Side-chain changes in a minibinder against a Planctomycetia deaminase domain

The target is a CMP/dCMP-type deaminase domain-containing protein from Planctomycetia.

Target sequence: MAENELTKAAIGFLTIVDNSAHGLFGGYLILNPAGRPVEFHCTAPVRPNRAQEILYGTTLKPYLYGEQIARTLIEKSKILPKVVCFDQSCALCVRPLVSIPAILVENANGRDEVPENQILWHKNQIFSALPGYPDDIPSVRKVLEDLVIEFDFMEPFERIHNAILEAQKGN

Starting binder: DDDDDDIDSYLVLYFDDDGNLVEIIIFGRSDTPEAFEIIKFFLKIAGSAVVVFGVPVSDEAKAELEKLLRN

Predicted complex (target, then binder):
Amino acid sequence: MAENELTKAAIGFLTIVDNSAHGLFGGYLILNPAGRPVEFHCTAPVRPNRAQEILYGTTLKPYLYGEQIARTLIEKSKILPKVVCFDQSCALCVRPLVSIPAILVENANGRDEVPENQILWHKNQIFSALPGYPDDIPSVRKVLEDLVIEFDFMEPFERIHNAILEAQKGN
Amino acid sequence: DDDDDDIDSYLVLYFDDDGNLVEIIIFGRSDTPEAFEIIKFFLKIAGSAVVVFGVPVSDEAKAELEKLLRN
Repeated sequence: MAENELTKAAIGFLTIVDNSAHGLFGGYLILNPAGRPVEFHCTAPVRPNRAQEILYGTTLKPYLYGEQIARTLIEKSKILPKVVCFDQSCALCVRPLVSIPAILVENANGRDEVPENQILWHKNQIFSALPGYPDDIPSVRKVLEDLVIEFDFMEPFERIHNAILEAQKGN
Repeated sequence: DDDDDDIDSYLVLYFDDDGNLVEIIIFGRSDTPEAFEIIKFFLKIAGSAVVVFGVPVSDEAKAELEKLLRN
């Protein structure tokens, strides 16, 4: 076993940036417990073909976000994080295709309590698992026990978004 | 299904324990303008990081990206 101690509690953050001019860009950022990057993965833009646009209907977005982009990003990473966080429910649909616990992160919007199958994190965010994967919630609780300070689970998605947008500006 | 494997161009950044960018790996084709812009941006900020062209980057794409690095 050669895995070092700094990567044992790594947390993955995956989001898809929709740029209507350029298509979908997948971004996947793996952080150590201090919130510093360990890995970052980025796709070239993904666009549906004409048949997909016409025939997939409401399944198109989960297919592109989850099955095509998120699956590829997760399968190609070197570091295996303890959990992958999503800010988009259509990307969370990847969960059956991967072996890593996965949660959706949402703003709490002033809620003081959540059902037992969700986590309320410092009154800032709510974590939920894909239906059929209830054990992912206990897995996240274990990851949270290792965090020393209040961690903003929305901020890493902003980093990914900004990195991809900055790259698209060219230079 | 083969559609799951149709992601064009792919880029990976690796950081060491001190937070330094140490390696950039570029996979696949880099022949679309959008892919070039993303790759070009990260190569310009790479500093002393090692740049690796992963399989299957074409010889033509590799040569073009190496030319861009020198500018």

All structures and outcomes here come from computational prediction and assessment of the interface, not from measurement.

1. The first trial changes the binder's phenylalanine 15 to isoleucine. Phe15, in the first strand, rests on target Pro37 and Val38 and shares a backbone hydrogen bond with Val38. The predicted verdict is an impaired binder, so the starting sequence remains the working design. No reliable pose emerges to explain why.

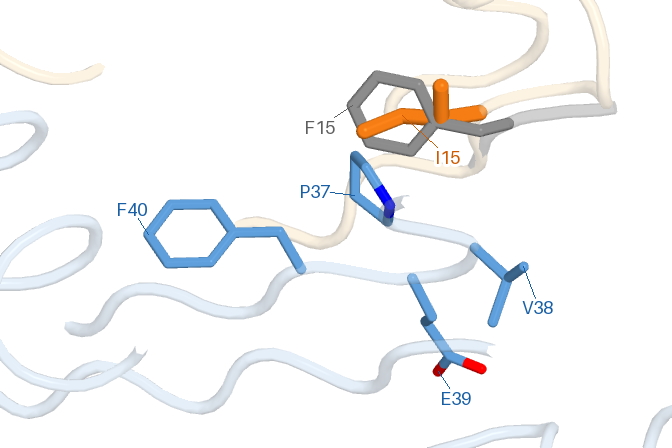
Phenylalanine 15 to isoleucine, with the old side chain gray, the new one orange and target Pro37 through Phe40 blue. Each close-up shows one of several predicted models, with close polar atoms joined by dashes; the text follows the consensus of the predictions, so the two can differ.

2. Binder tyrosine 10, in the same strand, changes to methionine. The tyrosine hydrogen-bonds to target His41 and touches Thr43, Leu73 and Lys76. This is likely an improvement, and it is kept. Met10 lies against target Cys42, Thr43 and Ala44, pairing its backbone with Cys42. Removing the bulky ring may let the strand settle more comfortably.

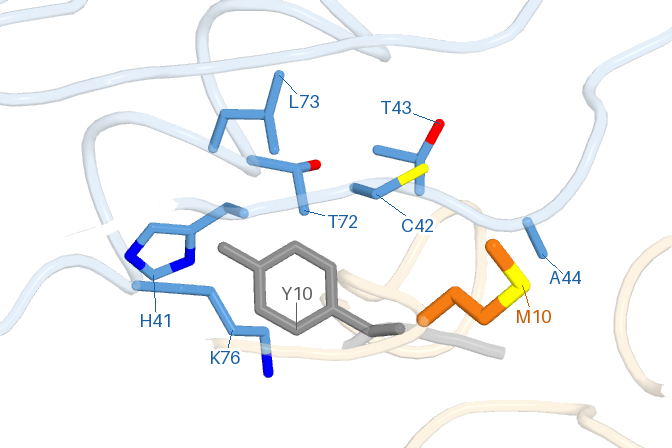
Tyrosine 10 to methionine, beside target His41 through Ala44, Leu73 and Lys76.

3. Isoleucine 38, in the binder's first helix, changes to tryptophan. It contacts target Phe25, Cys42, Ala167 and Gln168. Of the two designs, the better predicted binder is the working design. The variant cannot be placed confidently; the indole may be too large here.

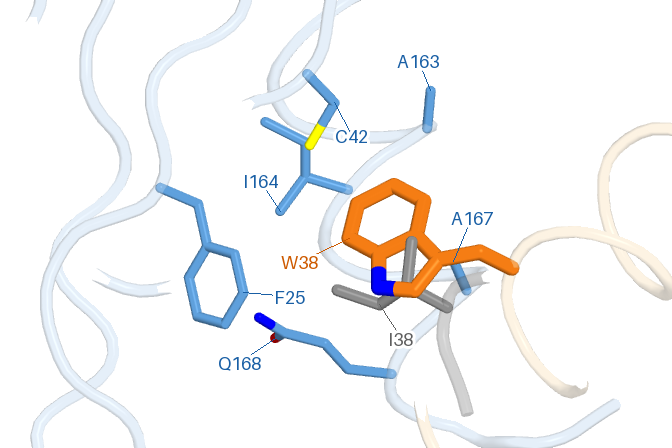
Isoleucine 38 to tryptophan, among target Phe25, Cys42, Ala167 and Gln168.

4. Binder methionine 10 changes to arginine, and glutamate 34 to proline. Met10 lies along target Cys42 through Ala44, while Glu34 touches target His22 and forms a salt bridge with Arg47. Against the working design, the pair is predicted to give a poorer binder and is dropped. No dependable pose results. Proline could disturb the first helix, but neither change is isolated.

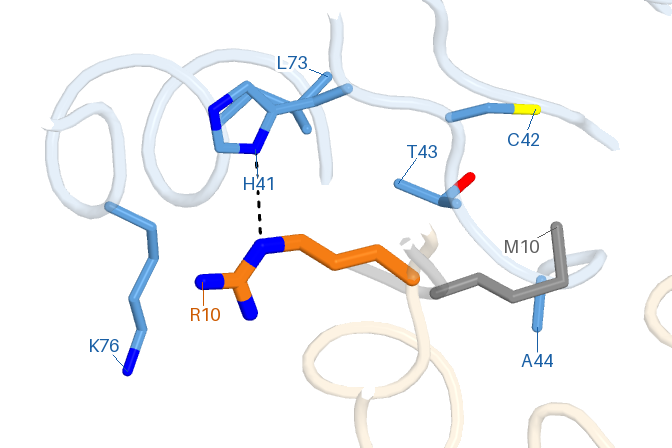
Methionine 10 to arginine, near target Cys42, Thr43 and Ala44.

5. Binder aspartate 5 changes to serine, serine 9 to methionine, and valine 12 to alanine. Loop residue Asp5 has no steady partner; on the strand, Ser9 grazes target residues including Thr43 and Leu73, and Val12 meets target His41. The computed verdict is an improved binder, and all three carry forward. Met9 rests on target Ala44 and pairs with its backbone, Ser5 brushes target Gln68, and Ala12 still meets His41. Binder Asp6, Met10 and Glu23 also engage target Gln68, Leu73 and Lys78, respectively. Longer strand pairing may help, though no single change can be credited.

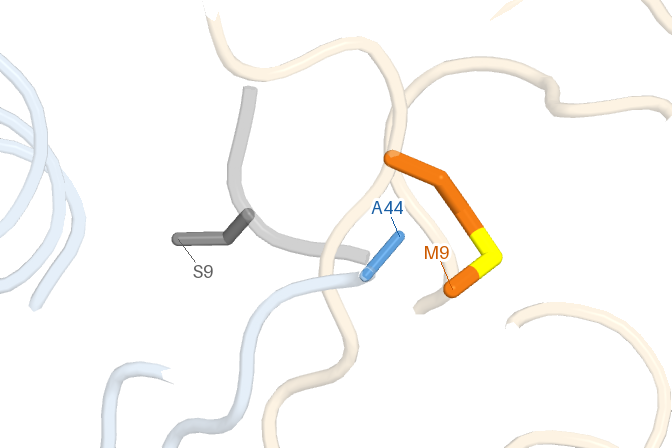
Serine 9 to methionine at target Ala44, with the old binder laid onto the new pose.

6. Binder glutamate 34 changes to glutamine. Glu34 now hydrogen-bonds to target His22 and touches Pro45. This is likely a wash, and glutamate stays. Gln34 keeps only the packing against His22, suggesting that the charge and hydrogen bond add little.

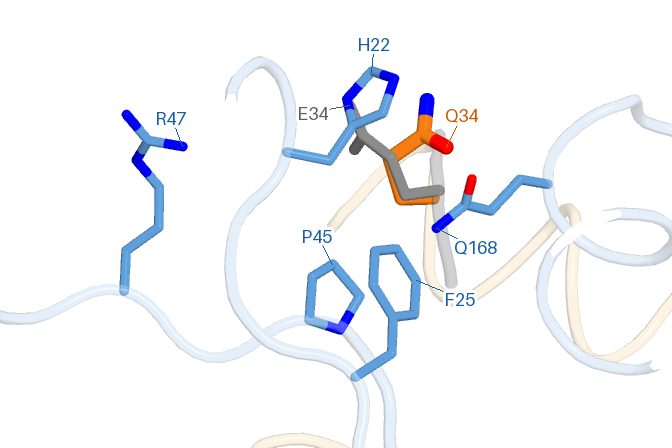
Glutamate 34 to glutamine, beside target His22 and Pro45.

7. Binder alanine 12 changes to methionine, and glutamate 34 to isoleucine. The former touches target His41, the latter His22 and Pro45. Of the two designs, the variant is expected to bind better, and it becomes the working design. Met12 stays on His41, while Ile34 reaches target Phe25 and Gln168 as well as His22 and Pro45. Binder Phe15 and Phe27 gain contact with target Glu39 and Lys76, respectively. A nonpolar side chain plausibly suits the rings around position 34, although Met12 may contribute too.

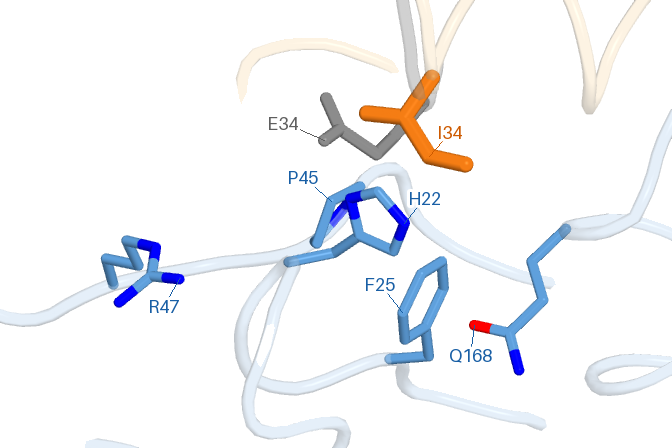
Glutamate 34 to isoleucine, among target His22, Phe25, Pro45 and Gln168.

8. Binder leucine 11, whose backbone pairs with target Cys42, changes to valine. Against the working design, this is predicted to make a better binder and is adopted. Val11 makes the same backbone bond, so the contacts do not explain the gain. The preference of beta-branched residues for strands may steady the pairing.

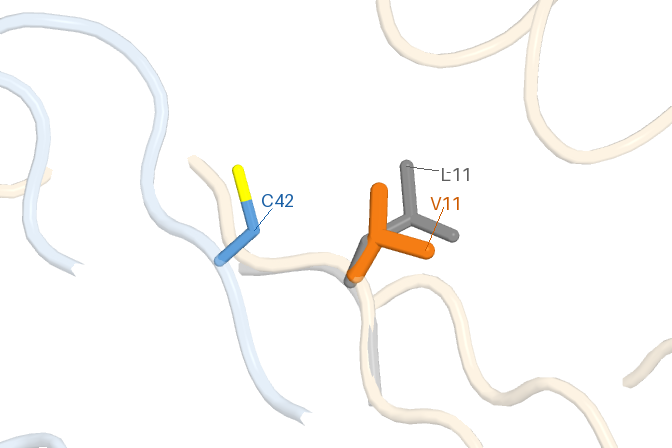
Leucine 11 to valine, opposite target Cys42.

9. Binder methionine 10 changes to threonine, proline 33 to leucine, and isoleucine 34 to glutamine. Met10 touches target Thr43, Leu73 and Lys76; helical Pro33 has no lasting contact; Ile34 covers target His22, Phe25, Pro45 and Gln168. The modelled verdict is an impaired binder, and none is kept. Thr10 retains only Lys76, and Leu33 finds no partner. Gln34 hydrogen-bonds to His22 but leaves Phe25 and Gln168. Lost nonpolar packing may be responsible, though this trial cannot separate the changes.

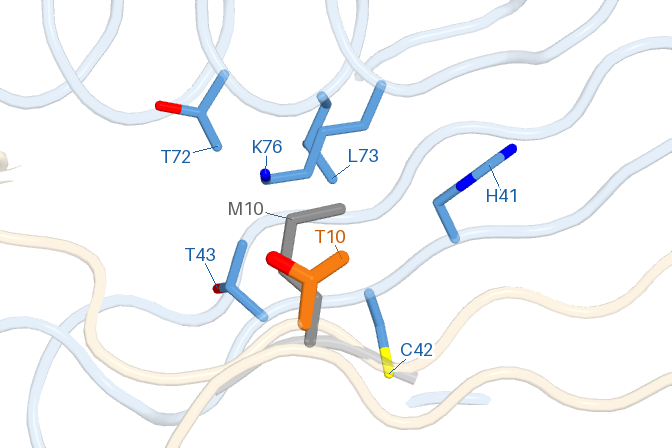
Methionine 10 to threonine, near target Thr43, Leu73 and Lys76.

10. Binder isoleucine 34, on that same target patch, changes to glutamine alone. This is likely a setback, so isoleucine stays. Gln34 again trades contact with target Phe25 and Gln168 for a hydrogen bond to His22. Nonpolar coverage appears to be worth more here than the polar bond.

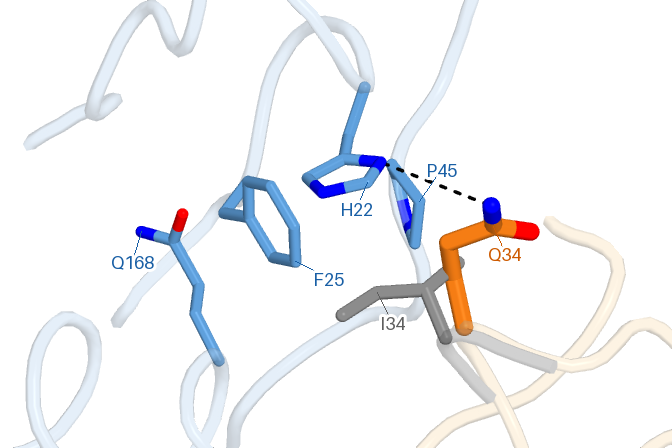
Isoleucine 34 to glutamine, with target His22, Phe25, Pro45 and Gln168.

11. Binder methionine 12 changes to alanine, and alanine 35 to leucine. Met12 rests on target His41, and helical Ala35 just reaches target Ala44. Of the two designs, the working design is predicted to bind far better and is retained. Ala12 still meets His41, and Leu35 presses on Ala44. However, binder Asp6 loses its bond to target Gln68, and binder Ile7 and Met9 lose their packing on target Ile69 and Ala44. Leucine may crowd the neighboring strand, though either change could contribute.

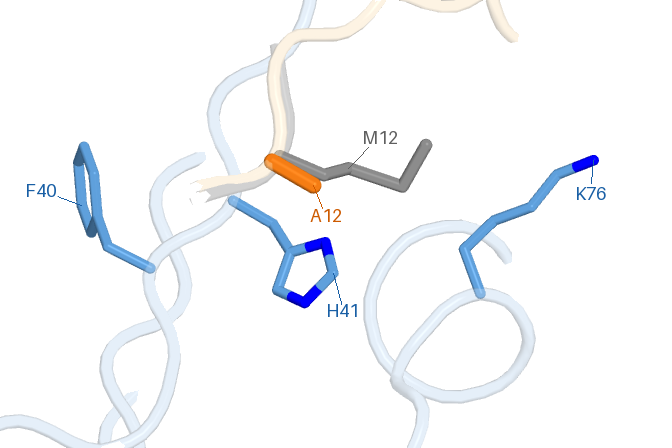
Methionine 12 to alanine, beside target Phe40, His41 and Lys76.

12. Binder methionine 10, lying against target Thr43, Leu73 and Lys76, changes to threonine alone. Against the working design, predicted binding is about unchanged, and methionine stays. Thr10 touches only Lys76, while binder Phe41 gains target Gly170. Methionine's longer reach seems dispensable, or threonine's preference for strands may compensate.

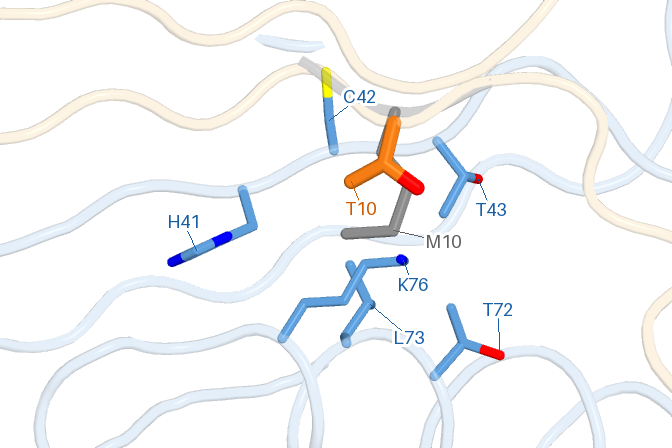
Methionine 10 to threonine, with target His41, Thr43, Leu73 and Lys76.

13. Binder phenylalanine 27 changes to isoleucine, phenylalanine 41 to threonine, and phenylalanine 42 to tryptophan. Phe27, in the second strand, touches target Lys76; in the helix, Phe41 meets target Glu166 and Ala167, and Phe42 meets target Phe40 and Ala167. The predicted verdict is an impaired binder, and the set is discarded. Ile27 keeps Lys76, Thr41 bonds to the Ala167 backbone but loses Glu166, and Trp42 adds target Cys42 and Ala163. The new contacts may not repay the lost aromatic surface, but the cause is unresolved.

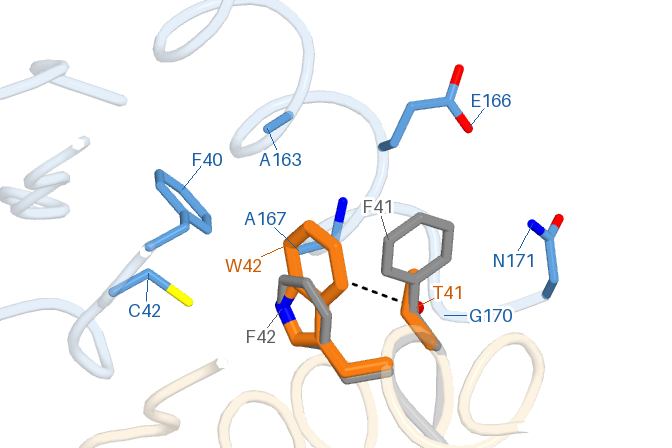
Phenylalanine 42 to tryptophan and phenylalanine 41 to threonine, near target Phe40, Ala163, Glu166 and Ala167.

14. Binder valine 11 changes to serine, and phenylalanine 15 to tyrosine. Their backbones pair with target Cys42 and Val38, and Phe15 lies across target Pro37 through Glu39. This is likely a large setback, and neither is kept. Both backbone bonds survive, but Tyr15 loses Glu39. The backbone bond to target Ala44 shifts from binder Met9 to Asp8, and binder Asp6 loses its bond to target Gln68. Serine may loosen the strand, or the tyrosine hydroxyl may fit poorly.

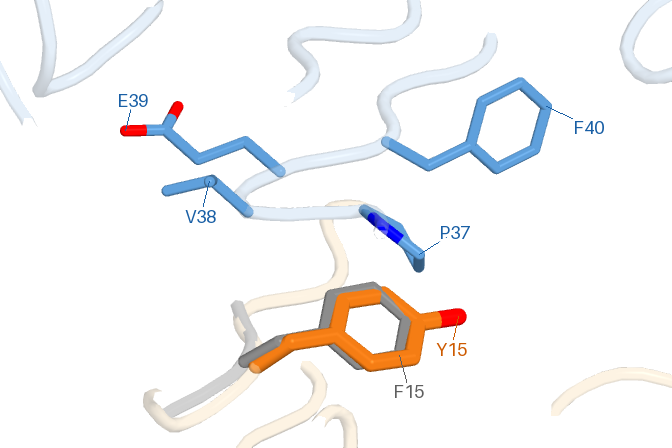
Phenylalanine 15 to tyrosine, beside target Pro37 through Phe40.

15. Binder methionine 10 changes to alanine, and glutamate 23 to leucine. Met10 contacts target Thr43, Leu73 and Lys76, while Glu23, in the second strand, forms a salt bridge with target Lys78. Of the two designs, the working design is by far the better computed binder and stands. Ala10 only skims target Cys42 and Thr43, and Leu23 has no steady partner. Losing packing and a charge pair together probably accounts for the drop, in unknown shares.

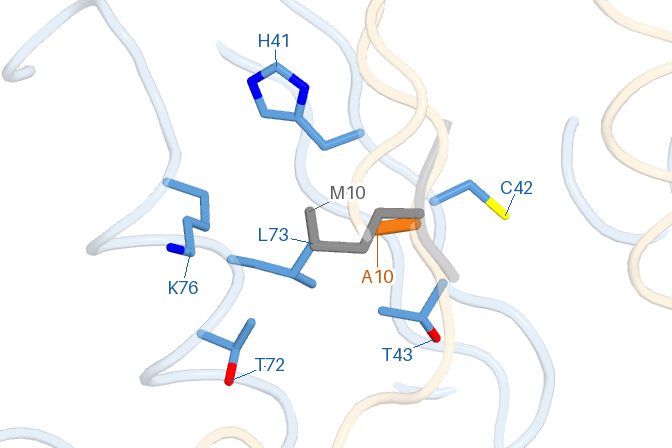
Methionine 10 to alanine, near target Cys42, Thr43, Leu73 and Lys76.

16. Binder alanine 35, in light contact with target Ala44, changes to leucine alone. Against the working design, this is predicted to leave a much poorer binder and is rejected. Leu35 sits against Ala44, but binder Ile34 loses target Phe25. The added bulk may prop the helix away from the target, and could by itself account for the outcome of trial 11.

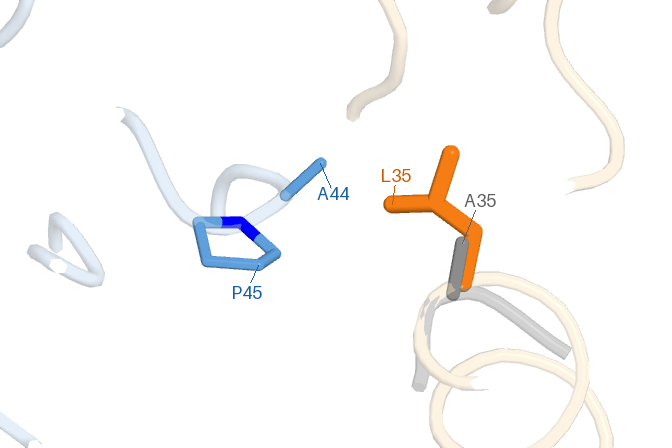
Alanine 35 to leucine, beside target Ala44 and Pro45.

The best design is the one from trial 8, predicted to bind far better than the start. It carries Ser5, Met9, Met10, Val11, Met12 and Ile34.

Final binder: DDDDSDIDMMVMLYFDDDGNLVEIIIFGRSDTPIAFEIIKFFLKIAGSAVVVFGVPVSDEAKAELEKLLRN

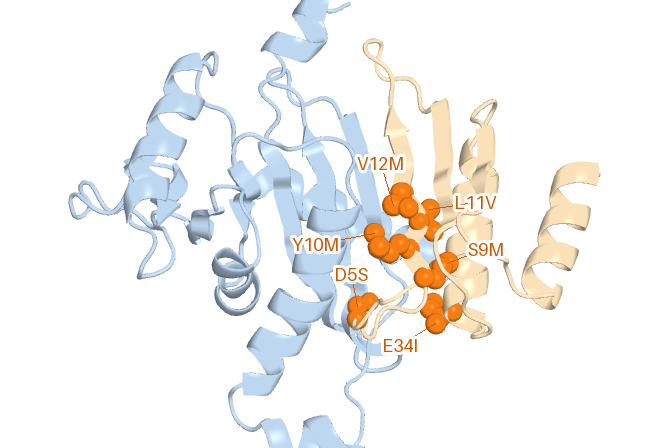
The final complex, with the target pale blue, the binder pale orange and side chains that differ from the start as orange spheres.

The predictions favor a binder strand whose positions 9, 11, 13 and 15 pair with the backbone of target Ala44, Cys42, Phe40 and Val38. Along it they prefer valine to leucine at 11, phenylalanine to isoleucine at 15, and methionine to tyrosine at 10, where threonine also serves. Methionines at 9 and 12, and the salt bridge from binder Glu23 to target Lys78, belong to the favored interface, though their separate worth is untested.

On the binder's helix, the predictions favor nonpolar isoleucines at 34 and 38 against target Phe25, and a small alanine at 35. Phenylalanines at 41 and 42, changed only in combination, cover target Ala167. The clearest things to avoid are a polar side chain at 34 and added bulk at 35 or 38.